# Nanobody mutations against a Vibrio DUF2492 family protein

The target is a DUF2492 family protein from an unclassified Vibrio.

Target sequence: MAQQIHGHTVLDILSENSLTREELKSYLTEKYGKDVLFHTCQSEGLDFDTLFDFFISKQKVSCVAGKFSSCAANKCAH

Starting nanobody, numbered sequentially along the chain: QVQLVESGGGLVQPGRSLRLSCAASGYMVDSLKMAWYRQAPGKQRELVASINSRGRANYADSVKGRFTISRDNGKNTVYLQMNSLKPEDTAVYYCNVVFLDYWGQGTQVTVSS

Here is the predicted structure of the unmutated complex.
Amino acid sequence: MAQQIHGHTVLDILSENSLTREELKSYLTEKYGKDVLFHTCQSEGLDFDTLFDFFISKQKVSCVAGKFSSCAANKCAH
Amino acid sequence: QVQLVESGGGLVQPGRSLRLSCAASGYMVDSLKMAWYRQAPGKQRELVASINSRGRANYADSVKGRFTISRDNGKNTVYLQMNSLKPEDTAVYYCNVVFLDYWGQGTQVTVSS
Repeated sequence: MAQQIHGHTVLDILSENSLTREELKSYLTEKYGKDVLFHTCQSEGLDFDTLFDFFISKQKVSCVAGKFSSCAANKCAH
Repeated sequence: QVQLVESGGGLVQPGRSLRLSCAASGYMVDSLKMAWYRQAPGKQRELVASINSRGRANYADSVKGRFTISRDNGKNTVYLQMNSLKPEDTAVYYCNVVFLDYWGQGTQVTVSS
């Protein structure tokens, strides 16, 4: 059984740091492996790019000058 | 490559104050969580204070009310104001970029009568 990383872990990183998409993807790849998968309350088996596009589409993250940060209190509640 | 240079350490009497600075170069750290750690002889390195990208600070219980971490918006510098210093505060103080795990060389603080 493969363990997947919950998307709120990614949002927690972005609540403490403002990072480019590339910086965040590189960190997650180094820590969890290049084949790491993610899940949300509604979806499983997401790669990073699919997860992050979901966050953008649901306004879970905001971007200033290429640096992303998470909005407060917006994990699975949406 | 990130360089972190701590300064402001020294020898002071108990009850006095020091202000440590951590100047970063080679990378902008104003959007990253930053921390101060200290290590006394014979002890493990311990977290003293942290400040996140939004300015929220956290402190070790041993320094709450006496130390204040701050950052200068846009100056790539983090500070530690240390008031009411005690002999048990004697240590090498290190600045750390938490996310990237980069460390400075440290600055010595000695509190002795």

All structures and binding effects here are computed predictions, not measurements.

## Y27D, N52F and S53G

Problem: What do Y27D in the binder's CDR1 and N52F and S53G in CDR2 do together?

Solution: They are predicted to impair binding. Originally, binder Y27 hydrogen-bonds to target E23, and N52 and S53 to target E16. The variant cannot be placed reliably, and no single mutation can be blamed.

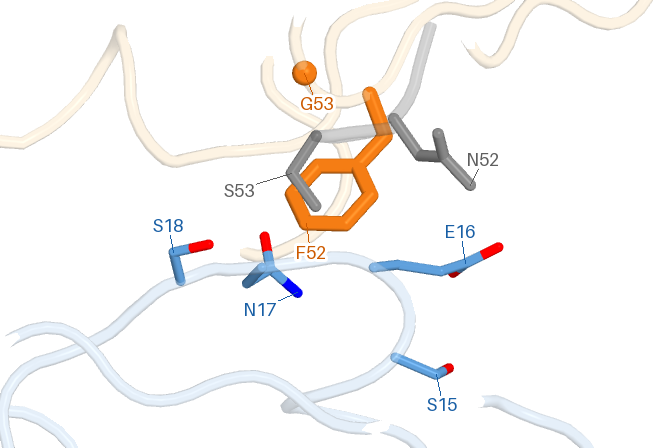
N52F and S53G near target S15, E16, N17 and S18, with old side chains gray, new ones orange and target residues blue. Each close-up shows one of several predicted models, with close polar atoms joined by dashes; the text follows the consensus of the predictions, so the two can differ.

## Y27H

Problem: How does Y27H in CDR1 fare?

Solution: Predicted binding is about unchanged. Histidine loses the tyrosine's hydrogen bond to target E23 and finds no lasting replacement, so that bond appears dispensable. The starting design remains the current lead.

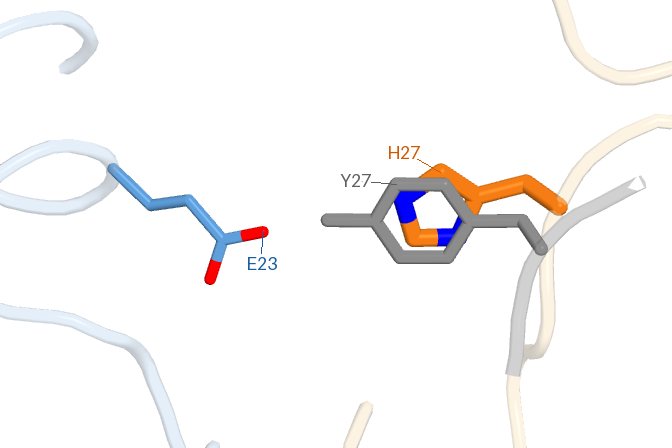
Y27H with target E23.

## N52L

Problem: What follows from N52L in CDR2?

Solution: The modelled interaction gets weaker, and the binding arrangement becomes uncertain. Asparagine lies against target E16 and hydrogen-bonds to it. Leucine is similar in size but has no polar group, probably making it a poor neighbour for a carboxylate.

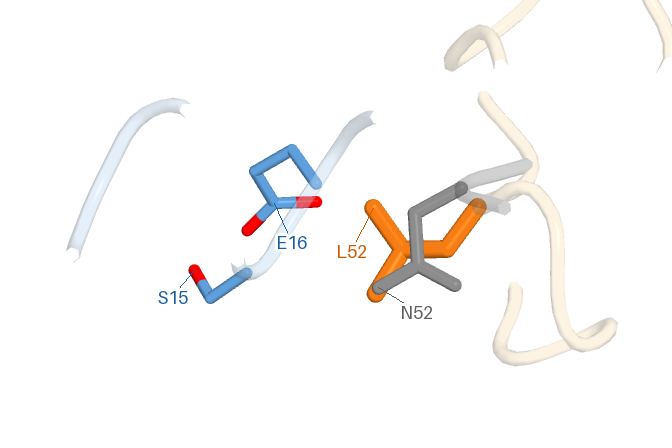
N52L, laid onto the earlier design's pose, with target S15 and E16.

## S31D, L32Q and R54G

Problem: What happens with S31D and L32Q in CDR1 plus R54G in CDR2?

Solution: The result is a predicted loss. In the current lead, S31 hydrogen-bonds to the backbone of target S18, L32 rests against target N17, and R54 bonds to the backbone of target S70. No dependable complex emerges, leaving the individual effects unresolved.

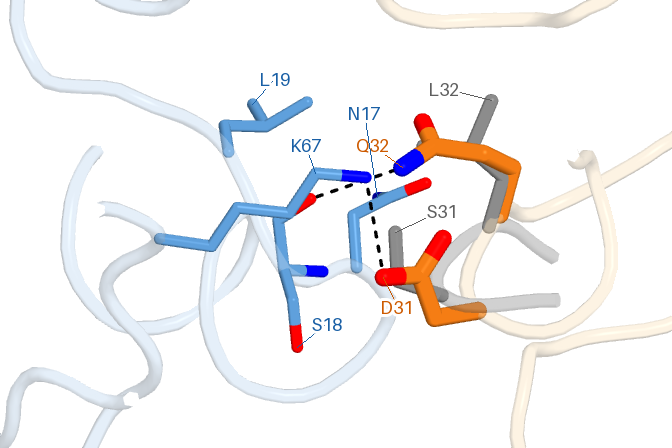
S31D and L32Q with target N17, S18, L19 and K67.

## S31D, N52D and S53R

Problem: How does S31D in CDR1 combine with N52D and S53R in CDR2?

Solution: Modelled binding weakens, and the variant's placement is unclear. The original residues all hydrogen-bond to the target's E16–S18 stretch. An aspartate at 52 might repel E16, but this variant does not isolate that effect.

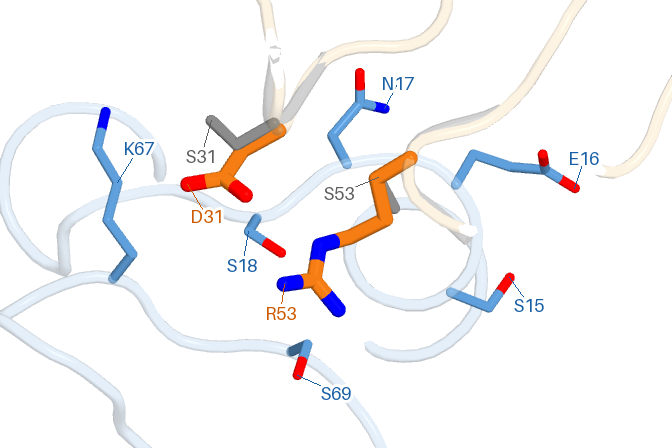
S53R and S31D, laid onto the earlier design's pose, with target S15, E16, N17, S18, K67 and S69.

## R54T

Problem: What is the effect of R54T in CDR2?

Solution: Predicted binding holds about level. The shorter threonine gives up arginine's hydrogen bond to the backbone of target S70, which seems to contribute little. The current lead keeps R54.

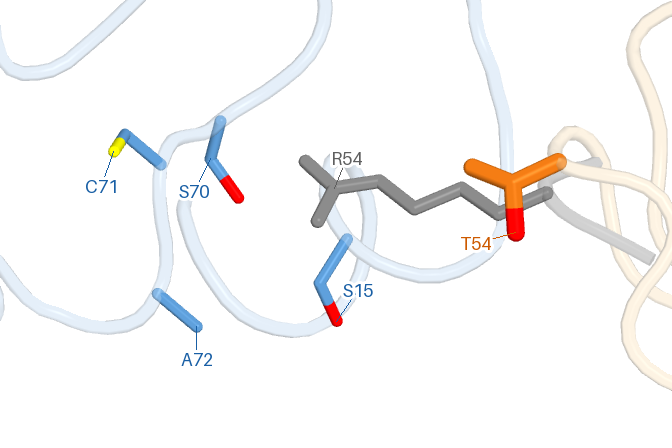
R54T with target S15, S70, C71 and A72.

## L32R

Problem: How does the design respond to L32R in CDR1?

Solution: This mutation is predicted to impair binding. Leucine sits against target N17, whereas arginine yields no trustworthy arrangement. A long, charged side chain may disturb a fit that relies on nonpolar packing.

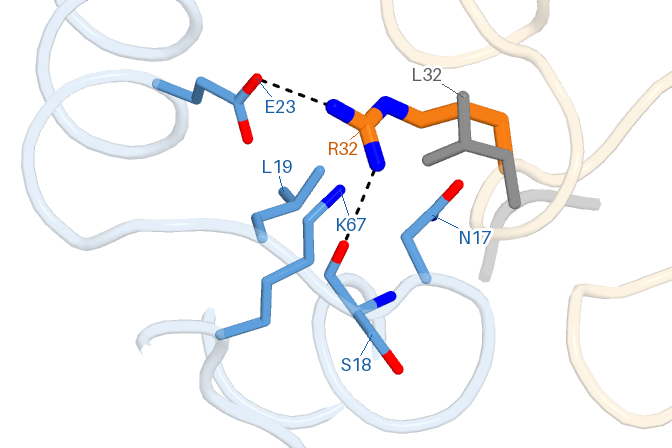
L32R with target N17, S18, L19, E23 and K67.

## F99H

Problem: What does F99H in CDR3 do?

Solution: It brings a predicted loss, with no reliable placement. Phenylalanine nestles among target I13, N17, L19 and Y27, a largely hydrophobic patch. Histidine keeps a ring, but its polar nitrogens are probably costly to bury there.

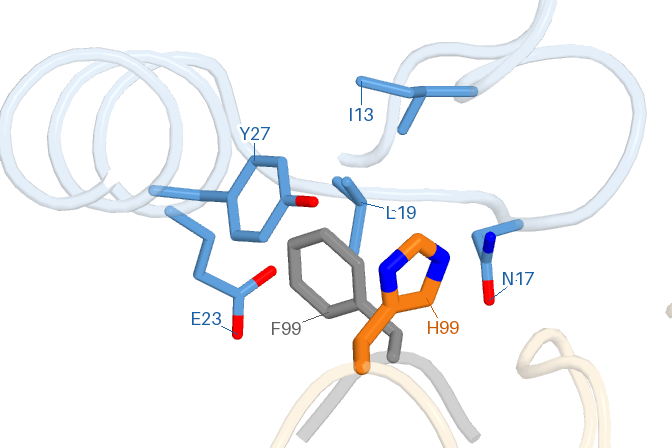
F99H, laid onto the earlier design's pose, with target I13, N17, L19, E23 and Y27.

## M28D

Problem: What comes of M28D in CDR1?

Solution: The modelled interaction gets stronger. Methionine has no persistent partner on the target, while aspartate just reaches target K67. Opposite charges attract even without close packing, which may explain the gain. This variant becomes the current lead.

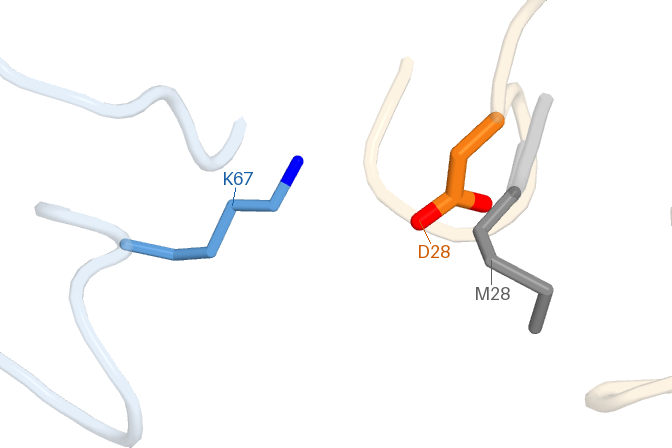
M28D with target K67.

## L100Y

Problem: How does L100Y in CDR3 compare with the current lead?

Solution: It is predicted to improve binding and is carried forward alongside M28D. Leucine does not consistently meet the target, but the larger tyrosine grazes target L19 and E23. A ring with a polar tip may suit this mixed surface, although such light contact only partly explains the gain.

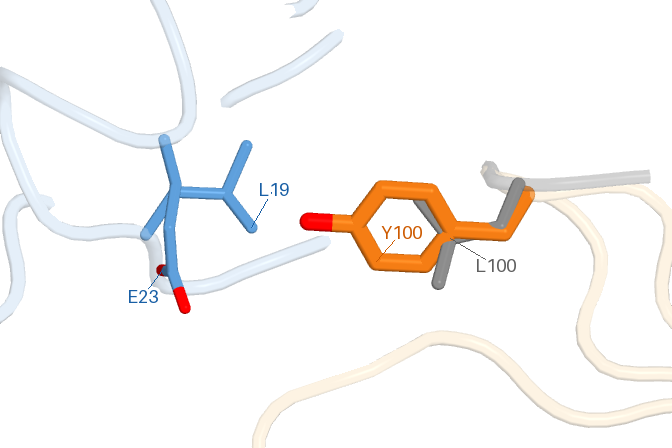
L100Y with target L19 and E23.

## S31N, N52H and S53L

Problem: What results from S31N in CDR1 with N52H and S53L in CDR2?

Solution: The modelled interaction gets much weaker, and no credible complex forms. Larger side chains replace the small polar ones that hydrogen-bond to target E16 and S18. Crowding is plausible, though which mutation matters most is unknown.

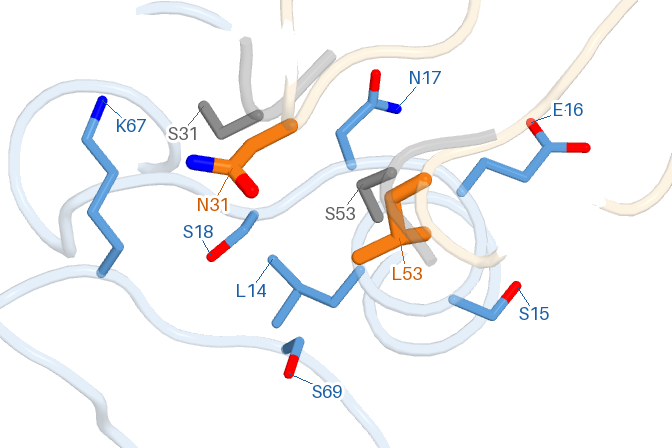
S53L and S31N with target L14, S15, E16, N17, S18, K67 and S69.

## L32T

Problem: What does L32T in CDR1 change?

Solution: A large predicted loss follows, and the binder's position is left in doubt. Threonine is shorter and more polar than the leucine resting on target N17. Since arginine also loses here, leucine's shape and nonpolar character seem important, whether for that contact or for supporting the loop.

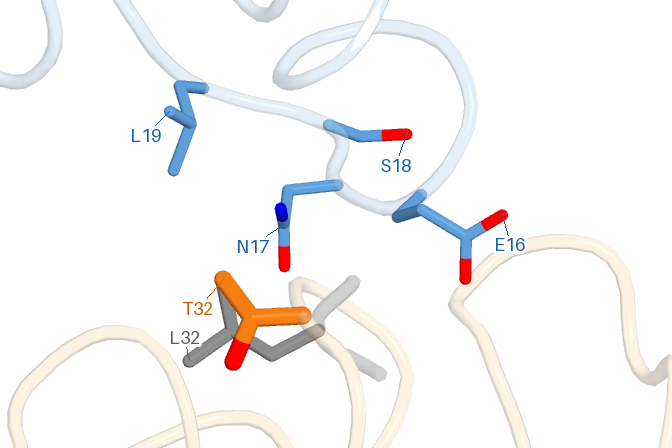
L32T with target E16, N17, S18 and L19.

## N52S

Problem: How does N52S in CDR2 turn out?

Solution: Predicted binding weakens. Serine still touches target E16 but loses asparagine's hydrogen bond. E16 also trades a salt bridge with binder K33, present in the current lead, for one with binder R56. Taken with N52L, this suggests that position 52 needs both asparagine's reach and its polarity.

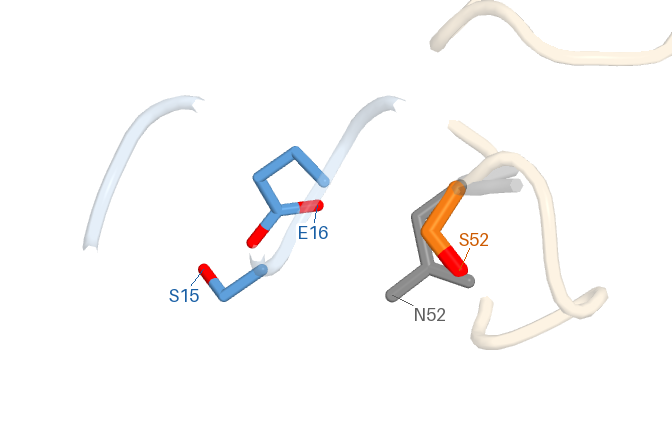
N52S with target S15 and E16.

## F99L

Problem: What happens with F99L in CDR3?

Solution: There is a predicted gain, making this variant the current lead. Leucine keeps phenylalanine's contacts with target I13, N17, L19 and Y27. Binder Y100 now leans on target Y27, while binder Y27 loses its hydrogen bond to target E23. Unlike histidine, leucine is fully nonpolar, and its smaller size may let Y100 settle closer.

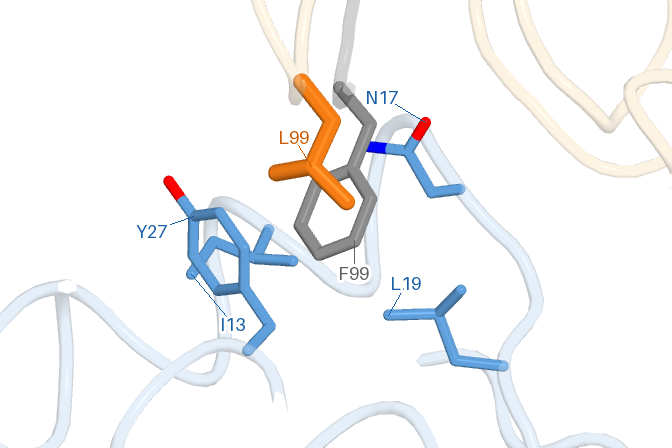
F99L with target I13, N17, L19 and Y27.

## D30G, S53N and A57L

Problem: What is the joint effect of D30G in CDR1 and S53N and A57L in CDR2?

Solution: The modelled interaction gets stronger, and all three join the current lead. N53 retains serine's backbone-to-backbone bond with target E16 and its contact with N17. It drops the other bond to E16's backbone, but lies against E16 and hydrogen-bonds to N17's backbone and to S18. Binder K33 loses its salt bridge with E16.

Positions 30 and 57 make no sustained target contact before or after. The amide of N53, able to donate and accept hydrogen bonds, is a plausible contributor, but its share is not isolated.

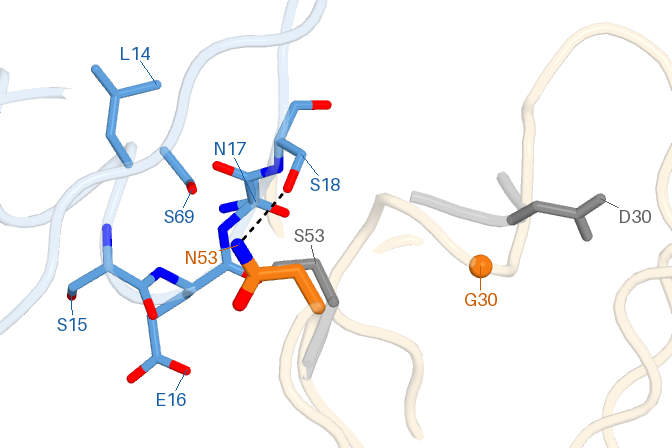
S53N and D30G with target L14, S15, E16, N17, S18 and S69.

## R54D

Problem: What does R54D in CDR2 do?

Solution: Predicted binding barely moves, so the current lead stands. Aspartate forfeits the hydrogen bond to target S70's backbone. Binder K33 gains a salt bridge and a backbone bond with target E16, while binder N52 loses its hydrogen bond there. These shifts may offset each other, and as with R54T, arginine appears optional.

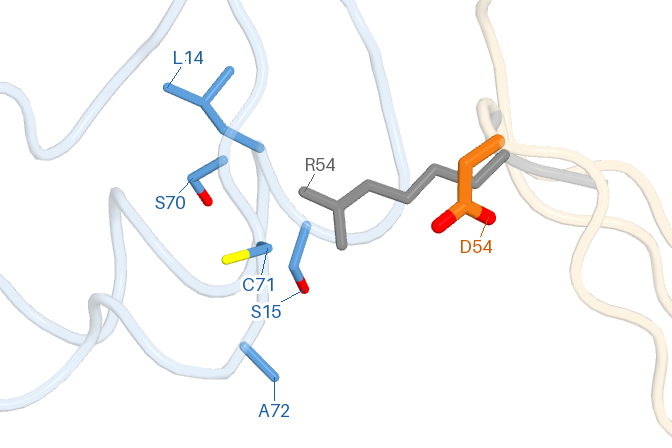
R54D with target L14, S15, S70, C71 and A72.

## What this target wants from a binder

The best design carries M28D, D30G, S53N, A57L, F99L and L100Y. Its predicted binding is far stronger than at the start, and its interface is modelled with confidence.

Final sequence: QVQLVESGGGLVQPGRSLRLSCAASGYDVGSLKMAWYRQAPGKQRELVASINNRGRLNYADSVKGRFTISRDNGKNTVYLQMNSLKPEDTAVYYCNVVLYDYWGQGTQVTVSS

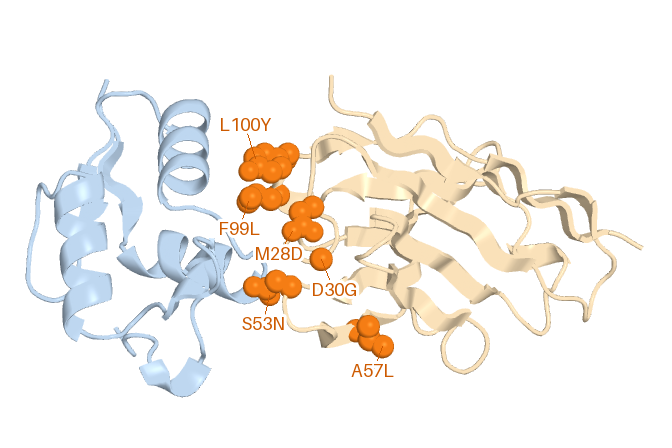
The final complex, with the target pale blue, the binder pale orange and side chains that differ from the start as orange spheres.

The predictions favor a close fit along target E16, N17 and S18, held by binder positions 31–33, 52 and 53. They favor leucine at 32 against N17 and asparagine at 52 to bond with E16. Serine at 31 and asparagine at 53 supply further hydrogen bonds, although neither position is varied alone.

Nearby, they favor a nonpolar residue at 99, leucine over phenylalanine, for the patch around target I13, L19 and Y27, with tyrosine at 100 beside it. They also favor an acidic residue at 28: in the final complex, D28 forms a salt bridge with target K67, to which binder S31 also hydrogen-bonds.

Binder positions 27 and 54 tolerate the single mutations tried. The predictions argue against arginine or threonine at 32, leucine or serine at 52, histidine at 99, and combinations that replace S31 or N52.